A threonine at the end of a helix, flanked by a valine and a glycine, offers a binder two things at once: a side chain to pack against and a backbone to hydrogen-bond with. It belongs to our target, an anti-sigma factor antagonist from Arsenicicoccus piscis, and the binder facing it is a nanobody. All the complexes described here are computer models, and the outcomes are predictions drawn from them, not measurements.

Target sequence: MKLQITTADHEHLAVLAVTGEIDIATSTQLRQAIDEVVRAGAIDVVLDLRQVTFMDSSGLSVVVGRLKMLRRVDGRLSVVGADAKIRRIFEVTGLDQVVPLYDTVEEVPELGGHRPAPASRAGRDAGLIVEP

Starting nanobody: QVQLQESGGGLVQAGGSLRLSCAGSGRTFRKFDTAWFRQAPGKEREFVSSILGEFGLIVYRDSVKGRFTIARDNAANAVYLQMNSLKPEDTAVYYCAALEIGSLDIYWGQGTQVTVSS

The two are predicted to dock like this:
């Protein structure tokens, strides 16, 4: 149940490497880690999920909320390294339509340049609605 | 564990409306992430809309945003997809899918045919 998050810069990217399970007990820690890098000036944030073994709706809500926050400052949120199980959760929930998924950090395109299609077609403005 | 049954499909003229229902047995939908997918002949199954978690976070594919509305009724243990302003390209078999929180199992319904004539 412990969640570990380490941060690193990779060129223009703030990369958060996440280890463990993202659920109601740990999702606040993920939200806070993203907020810290944004407060430090990051607008191009990557969640590296290679070491994430579980994610539920509370984790998905954090991803959506932080995506909305970053979009207000013309930033973005991308995901790399999600294994087949985690990727499937994004697909069944439709989050792959709004959050770009890549295999590696090196595949993340530069913000504001030509916008190649992401692997999952996420990265277009999406009709994301949060039911109150 | 959970069985899903879609209903409400049929033939409708372009511009018309249909409401699809996904009824679950065995467990309440409040504890599932629920989605609608569709598959047209010769095409890959594609995401349409989802309603996620206890708070009811909603996602739509861009091509249906503003025309389709997903809703969950916990008392009836059902999820609905209201489809308005239907177009011929919405013709497909529509599937309900549920992902139980805490597992990786995905439960699929058998599908309901929606046909939109021009």
């Amino acid at each position: 149940m412990k969640l570990q998050i380490t941060t690193a810069d990779h060129e223009h990217l703030a990369v958060l490497a996440v280890t463990g399970e993202i659920d109601i007990a740990t999702s606040t820690q993920l939200r806070q880690a993203i907020d810290e890098v944004v407060r430090a000036g990051a607008i191009d944030v990557v969640l590296d999920l290679r070491q994430v073994t579980f994610m539920d709706s509370s984790g998905l809500s954090v991803v959506v909320g932080r995506l909305k926050m970053l979009r207000r400052v013309d930033g973005r949120l991308s995901v790399v390294g999600a294994d087949a199980k985690i990727r499937r959760i994004f697909e069944v929930t439709g989050l792959d339509q709004v959050v770009p998924l890549y295999d590696t950090v090196e595949e993340v395109p530069e913000l504001g340049g030509h916008r190649p299609a992401p692997a999952s077609r996420a990265g277009r403005d999406a009709g994301l609605i949060v039911e109150p | 564990q959970v069985q899903l049954q879609e209903s409400g499909g049929g033939l409708v003229q372009a511009g018309g409306s249909l409401r699809l229902s996904c009824a679950g047995s065995g467990r309440t939908f409040r504890k599932f992430d629920t989605a609608w997918f569709r598959q047209a002949p010769g095409k890959e199954r594609e995401f349409v809309s989802s309603i996620l978690g206890e708070f009811g976070l909603i996602v739509y594919r861009d091509s249906v945003k503003g025309r389709f509305t997903i809703a969950r009724d916990n008392a009836a243990n059902a999820v609905y997809l209201q489809m308005n302003s239907l177009k011929p390209e919405d013709t497909a078999v529509y599937y309900c899918a549920a992902l139980e929180i805490g597992s990786l199992d995905i439960y699929w319904g058998q599908g309901t045919q929606v046909t939109v004539s021009s």

Numbering runs sequentially along each chain, without an antibody scheme. At the start, the nanobody's S50, in the CDR2 loop, bonds to the backbone of that threonine, target T93. Its framework residues F37 and F47 cover target V92, T93 and G94, while CDR3 leans on target K85, R88, I89 and V92. Each variant is built from, and compared with, the best design so far, called the template.

## Variant 1: position 56

G to D at position 56, in CDR2, ranks far higher and becomes the template. The glycine has no stable contact, and the aspartate only grazes target K68, so direct contact explains little. The nanobody does settle differently: its L52 reaches target L95, its F55 meets target L60, and its E54 hydrogen-bonds to target S57. Replacing a flexible glycine may favor a loop shape that places the neighbors better.

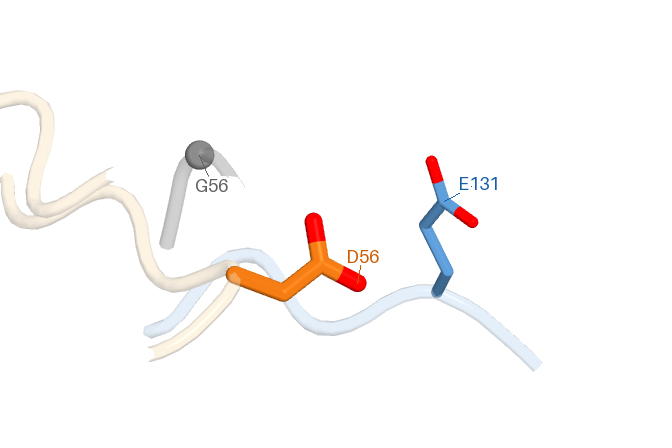
G to D at position 56 near target E131, with the old binder laid onto the new pose (old side chain gray, new one orange, target residues blue). Only one of the repeated predictions is pictured each time, with dashes for its possible hydrogen bonds; the text goes by what most predictions agree on, which may be fewer bonds.

## Variant 2: positions 55 and 104

Combining F to L at position 55 with L to G at position 104 is expected to hurt. In CDR2, the leucine keeps target L60 and S61 but loses V64 and a backbone hydrogen bond to K68. In CDR3, L104 lies against target D56, S57, L60 and I89, whereas glycine merely brushes R88. Both substitutions remove nonpolar surface and the pose moves, so neither can be singled out.

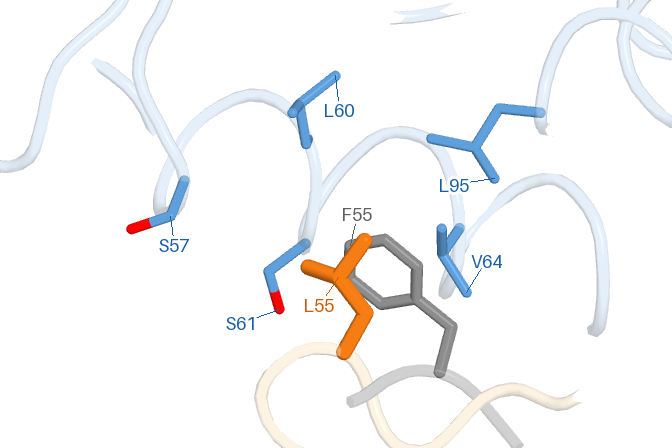
F to L at position 55, with target S57, L60, S61, V64 and L95.

## Variant 3: positions 97 and 102

Two CDR3 substitutions, A to T at position 97 and G to Y at position 102, rank far lower together. Position 97 just reaches target V92 either way. The binder's G102, however, shares a backbone-to-backbone hydrogen bond with target S57, and tyrosine holds no lasting contact. Glycine allows backbone angles that other residues resist, which this bond may require.

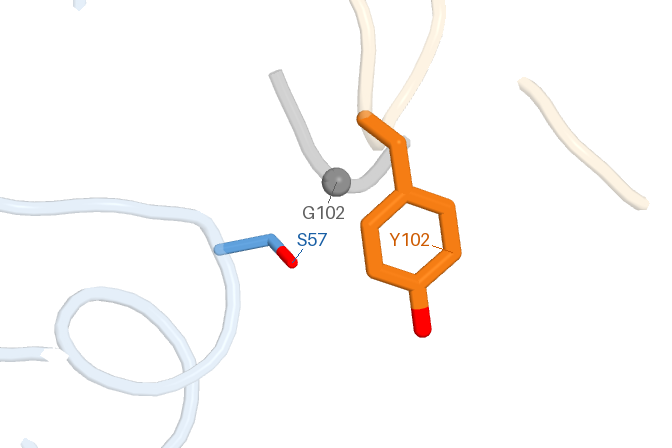
G to Y at position 102, with target S57.

## Variant 4: position 55

On its own, F to T at position 55 is expected to hurt badly. The ring covers target L60, S61 and V64, while the small, polar threonine only skims S57 and S61. The pose changes, and binder L52 leaves target L95. Losing hydrophobic cover on this helix, with little to replace it, is a likely cause.

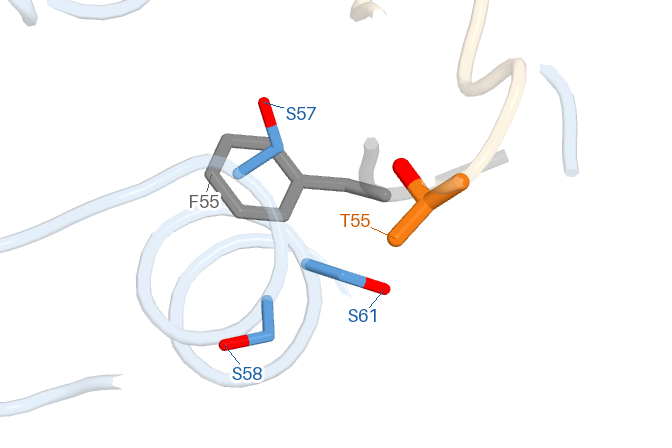
F to T at position 55 beside target S57, S58 and S61, with the old binder laid onto the new pose.

## Variant 5: positions 54 and 57

With E to T at position 54 and L to Y at position 57, both in CDR2, the design ranks much lower. Tyrosine turns light contacts with target V64, K68 and L95 into real packing and adds V130. But the nanobody shifts, losing hydrogen bonds from its positions 54 and 102 to target S57, and from its F55 backbone to target K68. Those losses may outweigh the local gain.

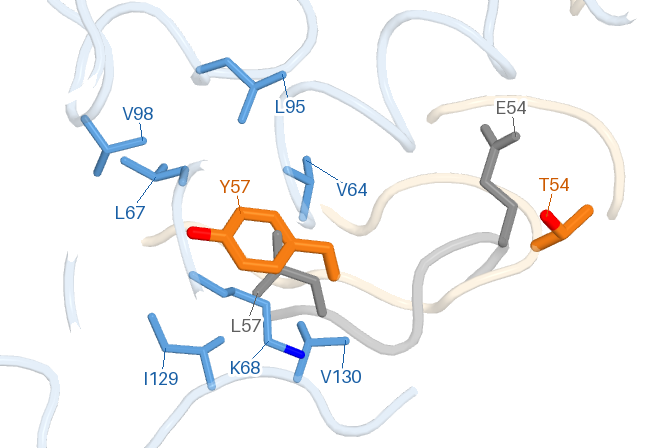
L to Y at position 57 and E to T at position 54, with target residues including V64, K68, L95 and V130.

## Variant 6: positions 102 and 104

G to T at position 102 plus L to P at position 104 ranks far below the template. Threonine trades the backbone bond with target S57 for contact with target F54. Proline gives up the leucine's packing and scarcely reaches target R88. Both residues restrict the backbone, so CDR3 may struggle to keep its earlier shape.

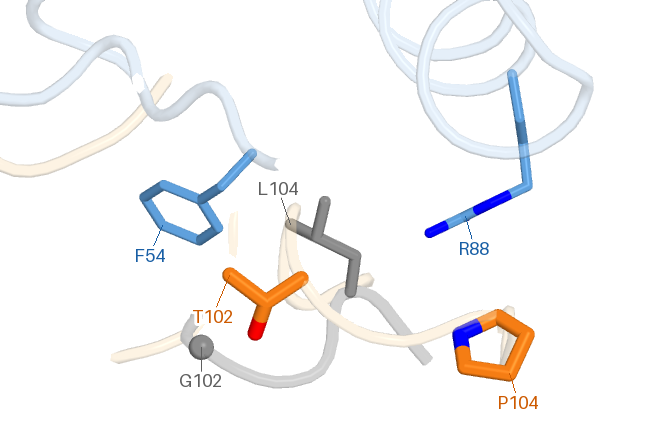
L to P at position 104 and G to T at position 102 near target F54 and R88, with the old binder laid onto the new pose.

## Variant 7: positions 50 and 54

Pairing S to K at position 50 with E to I at position 54 is expected to hurt greatly. In the template, these positions hydrogen-bond to the target's T93 backbone and S57, respectively. The variant has no reliable modeled placement, so its contacts are unknown. Plausibly lysine is too long for the serine's space, and isoleucine's side chain cannot hydrogen-bond.

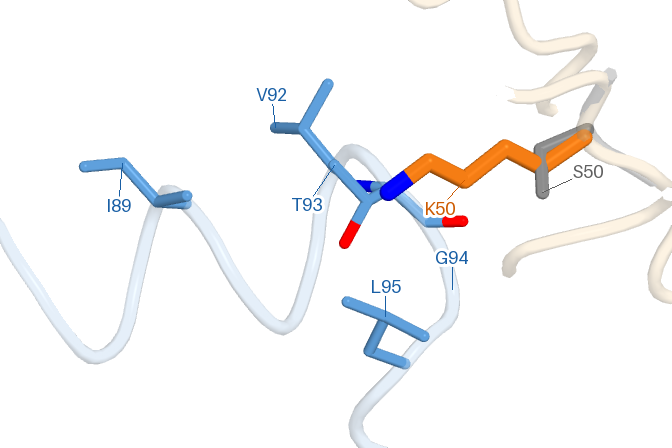
S to K at position 50, laid onto the template's pose, with target I89, V92, T93, G94 and L95.

## Variant 8: position 104

L to F at position 104 ranks far lower. The ring keeps target I89 but swaps D56, S57 and L60 for the target's F54 and K85. Elsewhere, binder F55 loses target L60 and binder L99 loses target T93. Both side chains are hydrophobic, so size and shape appear to matter here.

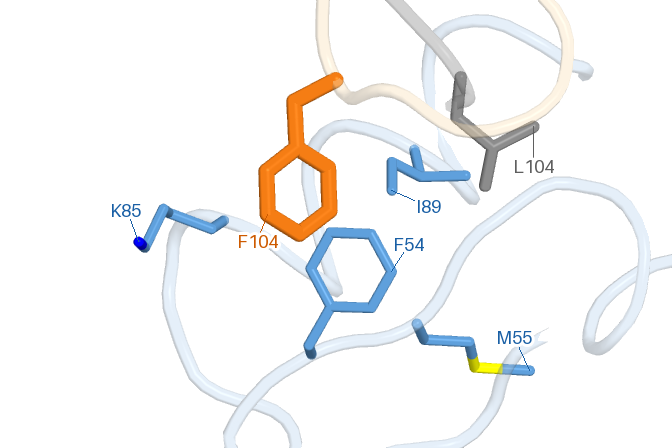
L to F at position 104 among target F54, M55, K85 and I89, with the old binder laid onto the new pose.

## Variant 9: positions 50 and 97

S to H at position 50, together with A to I at position 97, is expected to hurt severely. The original small residues sit by the target's helix end, serine bonding to T93 and alanine lightly touching V92. No trustworthy pose emerges for the bulkier pair, so crowding is a reasonable guess but no more.

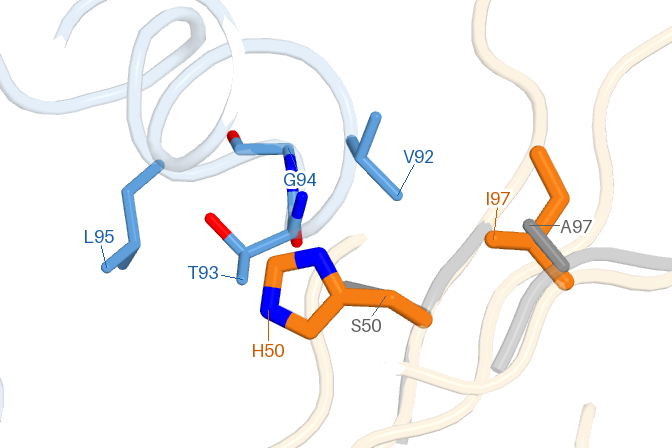
S to H at position 50 and A to I at position 97, laid onto the template's pose, with target V92, T93, G94 and L95.

## Variant 10: position 50

The design ranks lower with S to T at position 50. Threonine preserves the bond to the target's T93 backbone and also packs against that residue. Yet the pose moves, and binder L52 comes away from target T93 and L95. Even an extra methyl group seems enough to disturb the fit.

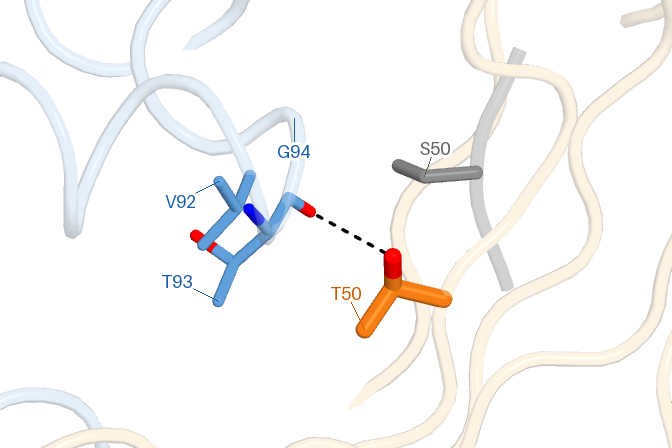
S to T at position 50, with target V92, T93 and G94.

## Variant 11: positions 54 and 58

E to G at position 54 and I to Y at position 58 jointly rank much lower. Glycine drops the bond to target S57, while tyrosine gives a previously idle CDR2 position a contact with target E131. The repositioned nanobody touches more of the target's tail, but its F55 loses target L60 and V64. Tail contacts seem a poor exchange for helix packing.

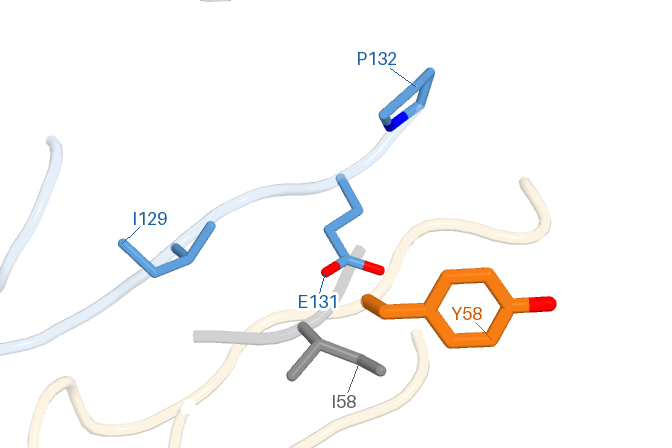
I to Y at position 58, with target I129, E131 and P132.

## Variant 12: position 56

Changing D to Y at position 56 is expected to hurt a great deal. Tyrosine still grazes target K68 and adds faint contacts with I129 and E131. Over in CDR3, binder G102 loses its bond to target S57, and binder L99 leaves target T93. This position again appears to act indirectly, through how the loops sit.

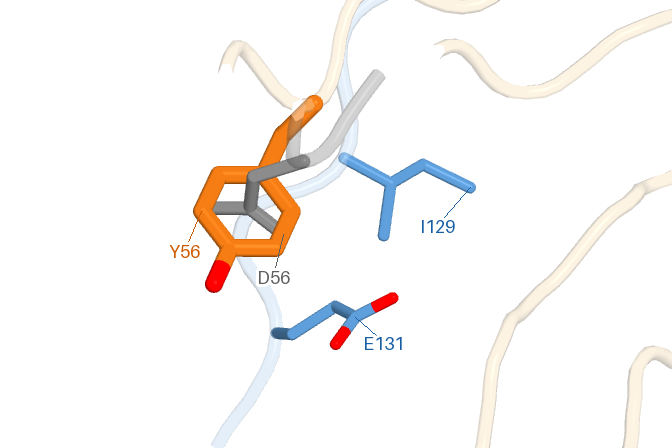
D to Y at position 56, with target I129 and E131.

## Variant 13: position 104

L to G at position 104, this time alone, ranks far lower. It removes the side chain that lies against target D56, S57, L60 and I89, and the nanobody can no longer be placed with confidence. That suggests the leucine is an anchor. The contacts do not explain why variant 2, which includes this substitution, suffers less.

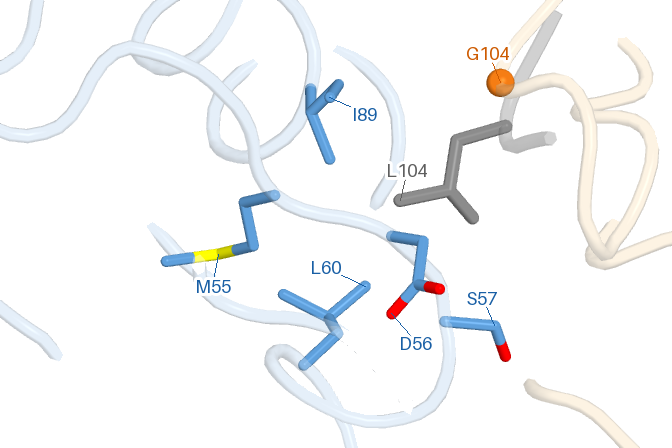
L to G at position 104, laid onto the template's pose, with target M55, D56, S57, L60 and I89.

## Variant 14: position 57

A much lower rank follows from L to P at position 57. The leucine lightly touches target V64, K68 and L95, whereas proline rests on V64 alone. In the altered pose, binder F47 loses target Q97 and binder L52 loses target L95. Proline's rigid backbone may bend CDR2 out of place.

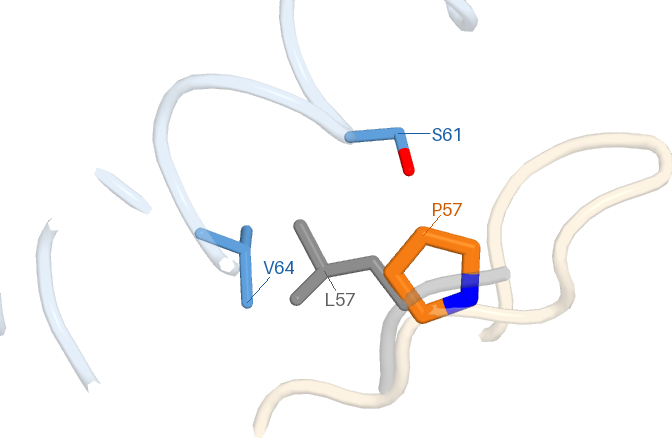
L to P at position 57 beside target S61 and V64, with the old binder laid onto the new pose.

## Variant 15: position 101

I to V at position 101, in CDR3, is expected to make little difference, and the template stays. Either side chain only brushes target S57. The hydrogen bonds from binder E54 and G102 to that serine disappear without an evident penalty, a warning against blaming earlier drops on those bonds alone.

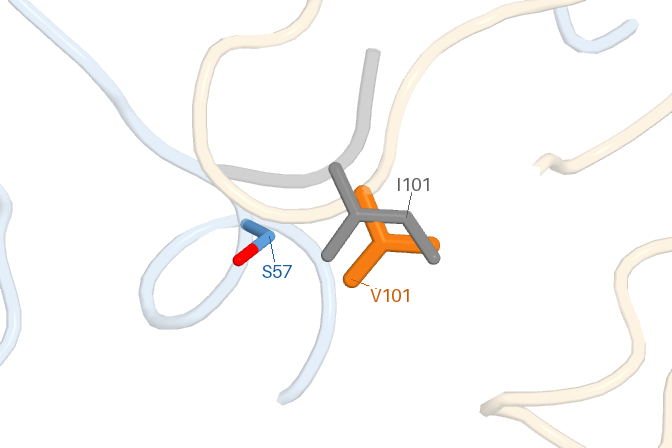
I to V at position 101, with target S57.

## Variant 16: positions 55 and 57

F to L at position 55 with L to F at position 57 is expected to help, and this becomes the template. Position 55 lets go of the target, but the new F57 nestles against target V64, L67, K68, L95 and V98, where leucine made only glancing contact. The ring effectively moves along CDR2 to bridge two target helices. That probably offsets the loss at position 55, though neither substitution is tested alone.

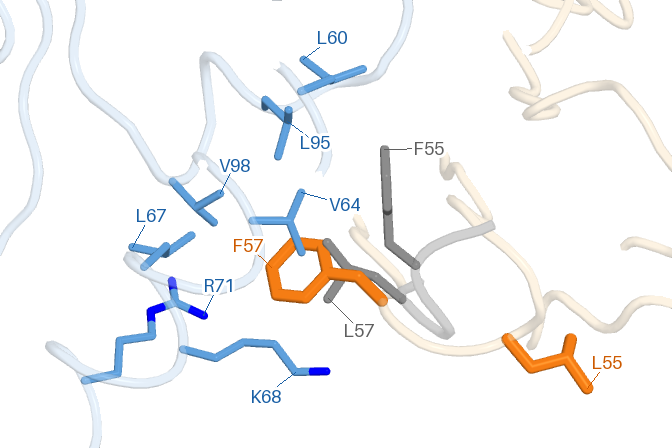
L to F at position 57 and F to L at position 55, with target L60, V64, L67, K68, R71, L95 and V98.

## Variant 17: position 54

E to S at position 54 ranks about level with the new template and is not kept. Neither residue holds a steady target contact in this setting, which fits the neutral result. Binder L55 picks up target L60 and binder V59 picks up target G94, with no clear predicted benefit.

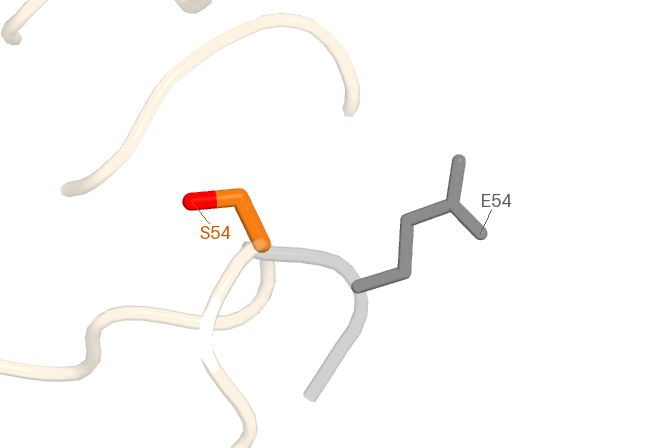
E to S at position 54, with no target residue close enough to be drawn.

## The final design

The best design is variant 16, which ranks far above the start and has a confidently predicted interface. It carries F to L at position 55, G to D at position 56 and L to F at position 57.

Final nanobody: QVQLQESGGGLVQAGGSLRLSCAGSGRTFRKFDTAWFRQAPGKEREFVSSILGELDFIVYRDSVKGRFTIARDNAANAVYLQMNSLKPEDTAVYYCAALEIGSLDIYWGQGTQVTVSS

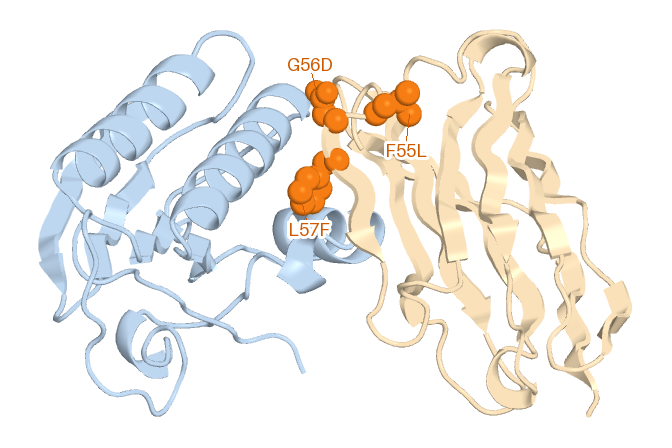
The final complex, with the target pale blue, the binder pale orange and the side chains that differ from the start as orange spheres.

## What this target wants

The predictions favor hydrophobic cover around a snug polar contact. Binder F37, F47, L52, L99 and I106 surround the target's stretch from V92 to L95, while a small serine at binder position 50 bonds to the target's T93 backbone.

In CDR2, the models favor an aromatic ring against the helix bearing target V64, best supplied by F57 alongside L55. Aspartate is preferred at binder position 56, whose backbone bonds to target K68 in the final model. In CDR3, they favor leucine at 104, fitted between target L60 and I89. Glycine at 102 looks worth keeping against target S57, although it is only ever replaced alongside another substitution. Valine at 101 and serine at 54 appear tolerated in the templates tried.

The predictions argue against extra bulk at binder position 50, glycine or phenylalanine at 104, proline at 57, and removing the CDR2 ring without supplying another. They also disfavor gaining contacts on the target's tail at the expense of packing on its helices.